# Reading a minibinder interface on an Enterobacteriaceae DUF4928 protein

The starting design is a 72-residue, three-helix minibinder lying across a largely hydrophobic face of its target, a DUF4928 domain-containing protein from Enterobacteriaceae. All structures and outcomes here are computed predictions, untested by experiment.

Target: MDREGAFQVGTTAFQVTTAPMEKLISHCIKIKRAGYRPVILTLESKVIAARQLADNVGMSELIAIQAAETFIGNNIEEIAIYDGDKIRESLARLIHLL

Starting binder: DRNEEELESAANDLARAFLRARRKVAKDNPDAPPSEEQAEADLRVVIALFRQARGDDGAADDVAKLLRRLIR

Modelled complex:
Amino acid sequence: MDREGAFQVGTTAFQVTTAPMEKLISHCIKIKRAGYRPVILTLESKVIAARQLADNVGMSELIAIQAAETFIGNNIEEIAIYDGDKIRESLARLIHLL
Amino acid sequence: DRNEEELESAANDLARAFLRARRKVAKDNPDAPPSEEQAEADLRVVIALFRQARGDDGAADDVAKLLRRLIR
């Protein structure tokens, strides 16, 4: 039911994915029918593909699709730099696990 | 699994450190503090992308690049 990368802020239901697929578009249709605003956050390199998938089923005007890099913006980078030794260490540990 | 334990530990450490840093920025900028709700959303996005990249070799380079931008 709940997907990894799904979270809600107010009436907006965010769907985070590295690999937008047709099943995610279908899920967003259900989200829209339930009265929420679906927003897909994906990697900048995948935004065009995600928009094409939504367009293929006529949903490109109803599902917002945005690059995760843009969503994060300067806010997370400025916070990370401000007092960042532990943040940098934790991120390096995550990168190593990729 | 050890990799899953280390993943959880690193993700928890990141979340704690990032939210602590946000509180410090907020203390220094009381007129325009960074939103806790937005900081939590940013963390959710970063962690979700990371976990999905571990299951998707085609995305790993892009996610690593994003994480490296946050380190600099």
């Amino acid at each position: 039911m709940d997907r990894e990368g799904a979270f809600q802020v107010g009436t907006t239901a965010f769907q985070v994915t590295t690999a937008p697929m047709e099943k995610l578009i279908s899920h967003c249709i259900k989200i829209k029918r339930a009265g929420y605003r679906p927003v897909i956050l994906t990697l900048e390199s995948k935004v065009i593909a995600a928009r094409q998938l939504a367009d293929n089923v006529g949903m490109s005007e109803l599902i917002a699709i945005q690059a995760a890099e843009t969503f994060i913006g300067n806010n997370i980078e400025e916070i990370a730099i401000y007092d960042g030794d532990k943040i940098r260490e934790s991120l390096a540990r995550l990168i190593h696990l990729l | 699994d050890r990799n899953e334990e280390e993943l959880e530990s690193a993700a928890n450490d990141l979340a704690r450190a990032f939210l602590r840093a946000r509180r410090k920025v907020a203390k220094d900028n009381p007129d325009a503090p960074p939103s806790e709700e937005q900081a939590e959303a940013d963390l959710r996005v970063v962690i979700a992308l990371f976990r999905q990249a571990r299951g998707d070799d085609g995305a790993a380079d892009d996610v690593a690049k994003l994480l490296r931008r946050l380190i600099r």

Binder helix 1 follows the target's helical surface from I79 to L97. Helix 2 covers the target's strand residues F7 and V16, and helix 3 reaches its L43, I76 and I95. This design is our first lead. Below, mutated positions always belong to the binder, and the residues they touch belong to the target.

## Variant 1

The mutations are E to R at position 6, Q to G at 38, A to K at 53 and R to D at 54. E6 forms a salt bridge with the target's R93, while the others graze F71, T18 or L98.

The predicted interaction suffers badly. R6 loses the bridge, plausibly because it puts like charges together, and G38 and D54 lose touch with the target.

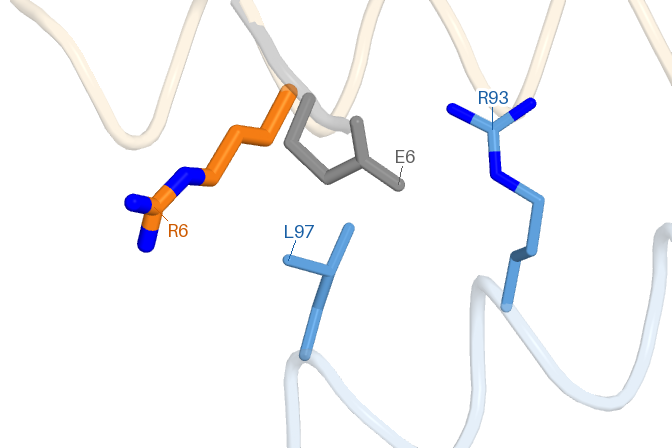
E to R at position 6 near the target's R93 and L97, with the old side chain gray, the new one orange and target residues blue. Here and below, any dashes link polar atoms that lie close in one sampled model; some don't hold up in repeat predictions, and the text doesn't count them.

## Variant 2

Next come V to Y at position 25, D to R at 28 and V to T at 45. V25 rests on the target's I79 and Y82, D28 on Y82, and V45 on F7, V16, F71 and I72.

The modeled complex suggests looser binding than the current lead. Y25 trades I79 for E78, and T45 trades both phenylalanines for L41. Either shift could matter.

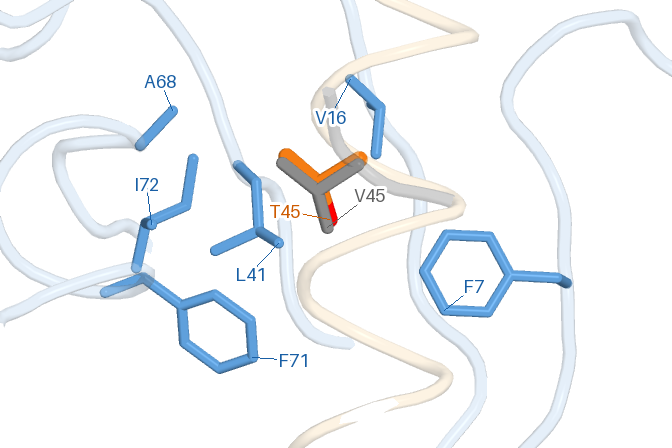
V to T at position 45 among the target's F7, V16, L41, F71 and I72.

## Variant 3

Here we have L to M at position 49, A to N at 53, L to Y at 67 and R to N at 72. L49 contacts the target's V16 and L43, A53 skims T18 and L98, L67 meets I95, and R72 pairs with E77.

What we see is much looser predicted binding. M49 and Y67 touch more of the target, but N72 gives up the salt bridge, which extra packing may not repay.

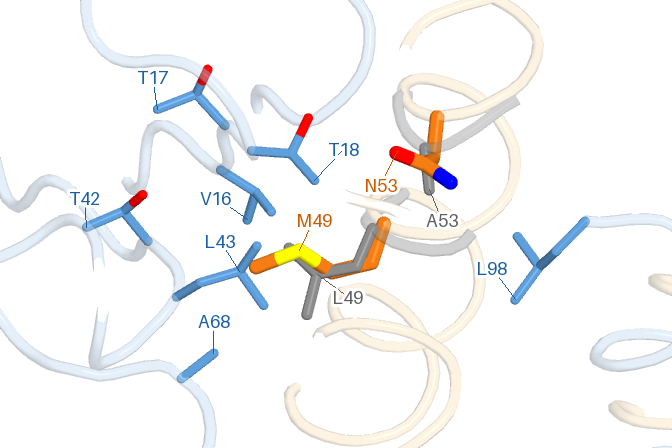
L to M at position 49 and A to N at 53, with the target's V16, T18, L43 and L98.

## Variant 4

This variant combines A to Y at position 10, V to G at 25, A to Y at 41 and R to V at 68. A10 sits against the target's R93 and L94, V25 against I79 and Y82, A41 against F7 and F71, and R68 against I95.

These mutations are expected to weaken binding greatly. Y10 loses L94 and Y41 loses F71, suggesting that the rings are too big for these sites. G25 and V68 retain only glancing contact.

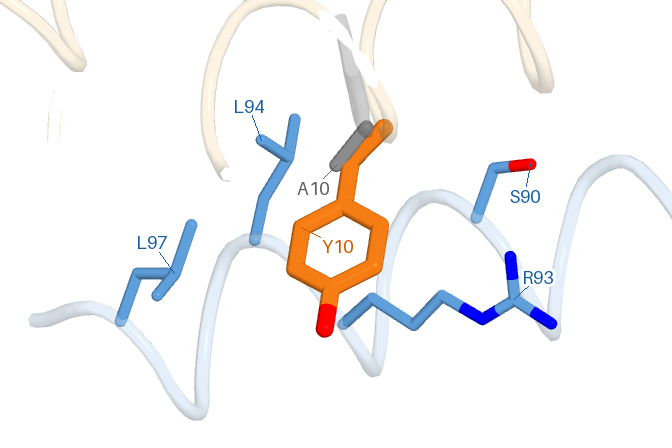
A to Y at position 10 beside the target's R93, L94 and L97.

## Variant 5

We take A to G at position 21, V to L at 25, D to N at 42 and D to A at 61. A21 brushes the target's I79 region, V25 covers I79 and Y82, D42 hydrogen-bonds to N75, and D61 makes no lasting contact.

From what the model says, binding likely diminishes. N42 drops the hydrogen bond, L25 leaves I79, and the binder's K24 loses its salt bridge to D83. Glycine may also destabilize helix 1.

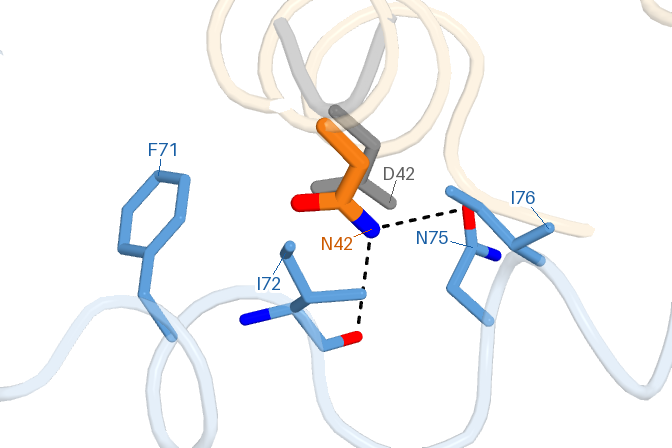
D to N at position 42 near the target's I72, N75 and I76.

## Variant 6

The mutations are F to Y at position 18, D to E at 28, R to Q at 44 and R to V at 54. F18 nestles among the target's I76, I79 and I87. D28 touches Y82, R44 touches F7, and R54 grazes L97 and L98.

The computed interaction suffers severely. The model cannot place this binder reliably, so any explanation is tentative, but a hydroxyl among isoleucines could be costly.

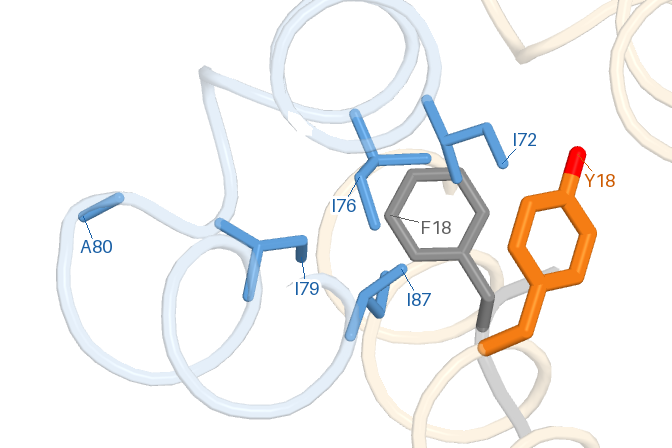
F to Y at position 18 among the target's I76, I79 and I87.

## Variant 7

Now consider A to I at position 11, P to R at 33 and I to R at 71. A11 skims the target's L94, P33 has no stable partner, and I71 lies on R88, L91 and A92.

The modeled complex suggests tighter binding, so all three mutations carry forward into the current lead. R71 keeps the old packing, reaches I95 and makes a backbone hydrogen bond with R88. Arginine's long hydrocarbon stem may suit this surface. I11 and R33 make only faint contact, but the binder's P34 now meets N75, so credit is hard to assign.

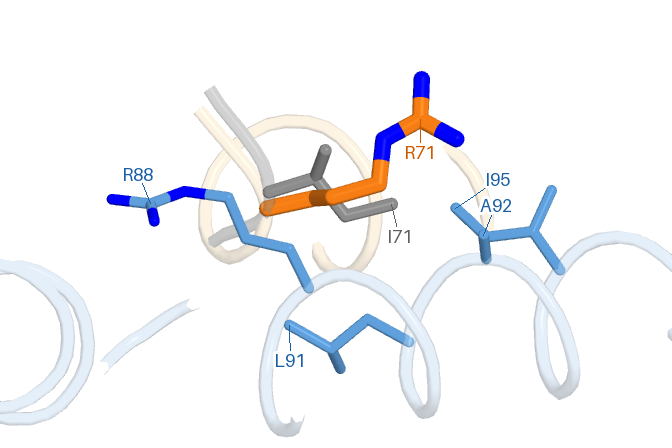
I to R at position 71 against the target's R88, L91, A92 and I95.

## Variant 8

This one has V to Y at position 45, F to V at 50, D to Y at 56 and R to Y at 69. V45 sits among the target's F7, V16, F71 and I72, and F50 covers L94 and L98. D56 hydrogen-bonds to T18, while R69 engages G73 and E77.

We see far looser predicted binding, with no dependable placement. Crowding at 45, a cavity at 50 and lost polar partners are all plausible causes.

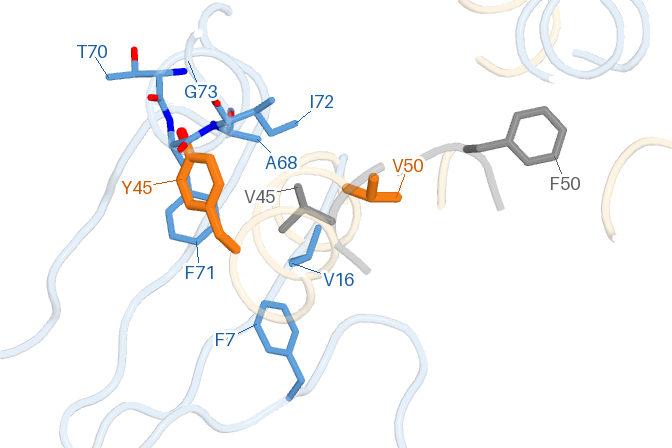
V to Y at position 45 and F to V at 50, laid onto the earlier design's pose, with the target's F7, V16, F71 and I72.

## Variant 9

The mutations are D to N at position 42, A to G at 53 and R to V at 54. D42 hydrogen-bonds to the target's N75, A53 skims T18 and L98, and R54 hydrogen-bonds to the L97 backbone.

Binding is expected to stay about as it is, and the lead is unchanged. Both hydrogen bonds disappear, though the binder's V46 picks up I72. Neither bond looks essential, so variant 5 probably suffers from its other mutations.

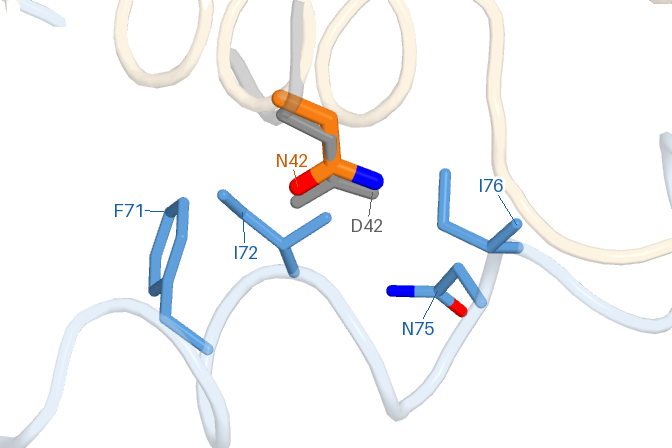
D to N at position 42 with the target's F71, I72, N75 and I76.

## Variant 10

Next are A to V at position 21, R to I at 51, A to H at 53 and R to L at 71. A21 grazes the target's I79, D83 and I87, R51 meets E4, A53 skims T18 and L98, and R71 spans R88 to I95.

By the model's account, binding likely diminishes sharply. L71 keeps arginine's contacts, while V21 and H53 press closer to the target. Their bulk may nudge the binder aside, since its K24 loses the D83 bridge and its P34 lifts away.

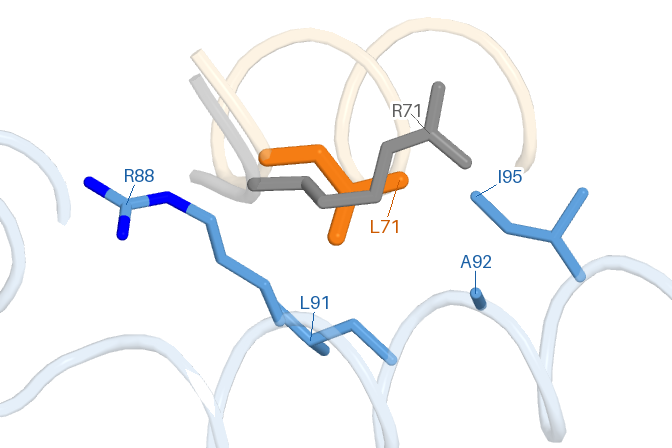
R to L at position 71 against the target's R88, L91, A92 and I95.

## Variant 11

Here the mutations are L to Y at position 14, D to S at 56, L to R at 70 and R to W at 71. L14 lies on the target's S90 and L91, D56 bonds to T18, L70 covers I76, and R71 spans R88 to I95.

The predicted interaction suffers. Y14 and R70 gain neighbors, but S56 lets go of T18 and W71 swings toward I76 and I87. The binder's L49 and V63 both leave L43, which may outweigh the gains.

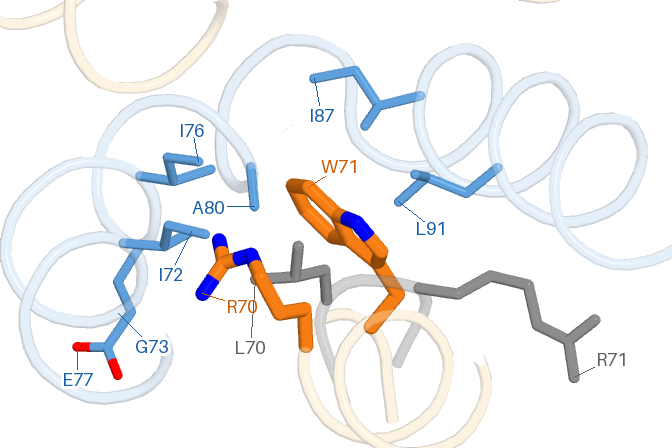
R to W at position 71 and L to R at 70, with the target's I72, I76, I87 and L91.

## Variant 12

We try A to D at position 21, R to Y at 22 and A to L at 60. A21 brushes the target's I79, D83 and I87, R22 rests on I79, and A60 skims L98.

The modeled complex suggests much looser binding. Contacts at these positions change little, but D21 places a negative charge beside the target's D83 and two isoleucines, a likely mismatch.

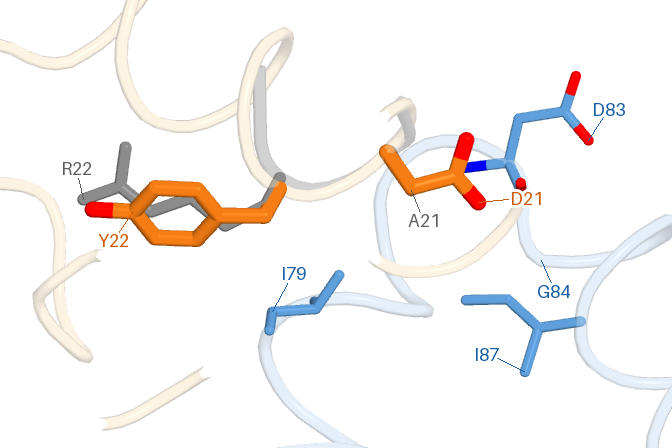
A to D at position 21 and R to Y at 22, near the target's I79, D83 and I87.

## Variant 13

This variant has L to I at position 49, R to F at 51, L to A at 66 and L to H at 70. L49 contacts the target's V16 and L43, R51 meets E4, L66 grazes E69 and I72, and L70 covers I76.

What we see is far looser predicted binding, and no trustworthy complex to inspect. Replacing three leucines may disrupt both the interface and the binder's own core.

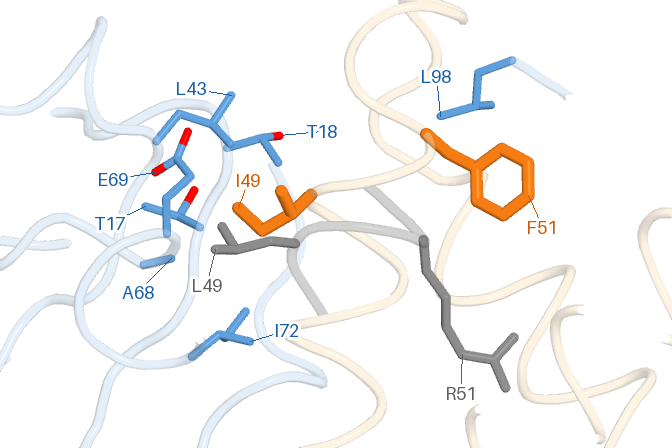
L to I at position 49 and R to F at 51, with the target's T17, T18 and L43.

## Variant 14

The mutations are R to Y at position 33, P to V at 34, A to R at 53 and R to L at 71. R33 skims the target's E78, P34 sits on N75 and I79, A53 grazes T18 and L98, and R71 spans R88 to I95.

Binding is expected to weaken greatly. V34 loses N75, L71 loses A92, and R53 presses on L98. Every enlargement at 53 so far accompanies a large drop, hinting at limited room, though none is tested alone.

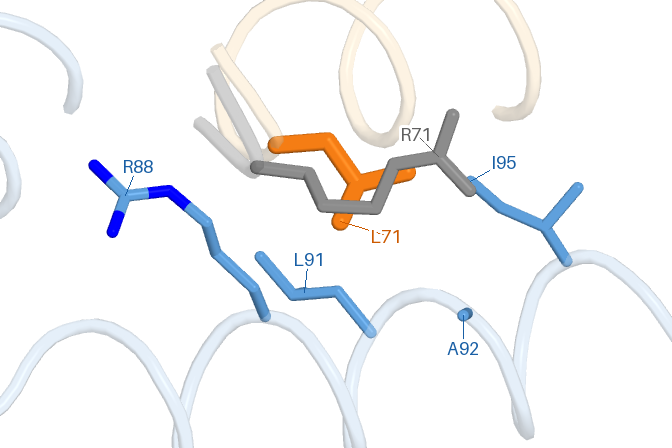
R to L at position 71 beside the target's R88, L91, A92 and I95.

## Variant 15

Now we have E to R at position 6, S to V at 9, F to Y at 50 and Q to V at 52. E6 touches the target's L97, S9 hydrogen-bonds to R93, F50 covers L94 and L98, and Q52 hydrogen-bonds to the backbone of V16 and T18.

From what the model says, binding likely falls steeply. R6 and Y50 preserve their packing, but valine side chains cannot hydrogen-bond, so the lost links at 9 and 52 are the likelier cause.

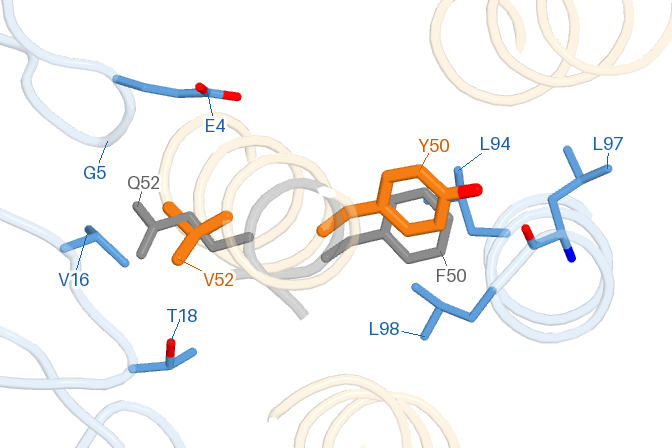
Q to V at position 52 and F to Y at 50, with the target's V16, T18, L94 and L98.

## Variant 16

This combines L to F at position 14, Q to R at 38, R to K at 44 and V to T at 45. L14 lies on the target's S90 and L91, Q38 skims F71 and N75, R44 touches F7, and V45 sits among F7, V16, F71 and I72.

The predicted interaction benefits, and all four mutations are kept. F14 extends to L94, R38 lies against F71 and hydrogen-bonds to its backbone, and K44 retains F7. T45 shifts toward L41 just as in variant 2, so threonine seems tolerated. The new contacts at 14 and 38 plausibly drive the gain, although neither is isolated.

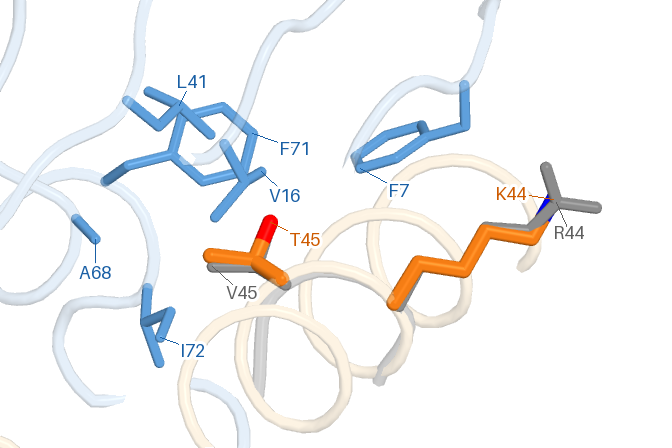
V to T at position 45 and R to K at 44, with the target's F7, V16, L41 and I72.

## What the predictions favor

The best design is variant 16, which also carries the mutations of variant 7. It is predicted to bind far better than the start, with a confidently modeled interface.

Final binder: DRNEEELESAINDFARAFLRARRKVAKDNPDARPSEERAEADLKTVIALFRQARGDDGAADDVAKLLRRLRR

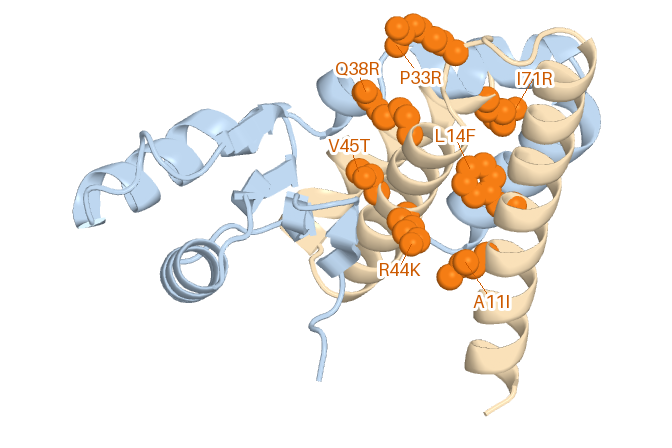
The final complex, with the target pale blue, the binder pale orange and side chains that differ from the start as orange spheres.

Because mutations always come in groups, preferences at single positions are inferences. The predictions favor hydrophobic side chains over the target's greasy patches: binder F14 and F50 on L94, F18 and L70 on I76, and L49 on V16 and L43. Long arginines suit binder positions 38 and 71, where they can both pack and reach backbone.

Around that core, keep the binder's polar links: S9 and D13 to the target's R93, K24 to D83, Q52 to the V16 and T18 backbone, D56 to T18, and R69 to E77.

The models favor compact residues at binder positions 10, 21, 25, 41, 45 and 53. Avoid bulk there, negative charge beside the target's D83, positive charge facing its R93, and trading polar anchors for extra packing.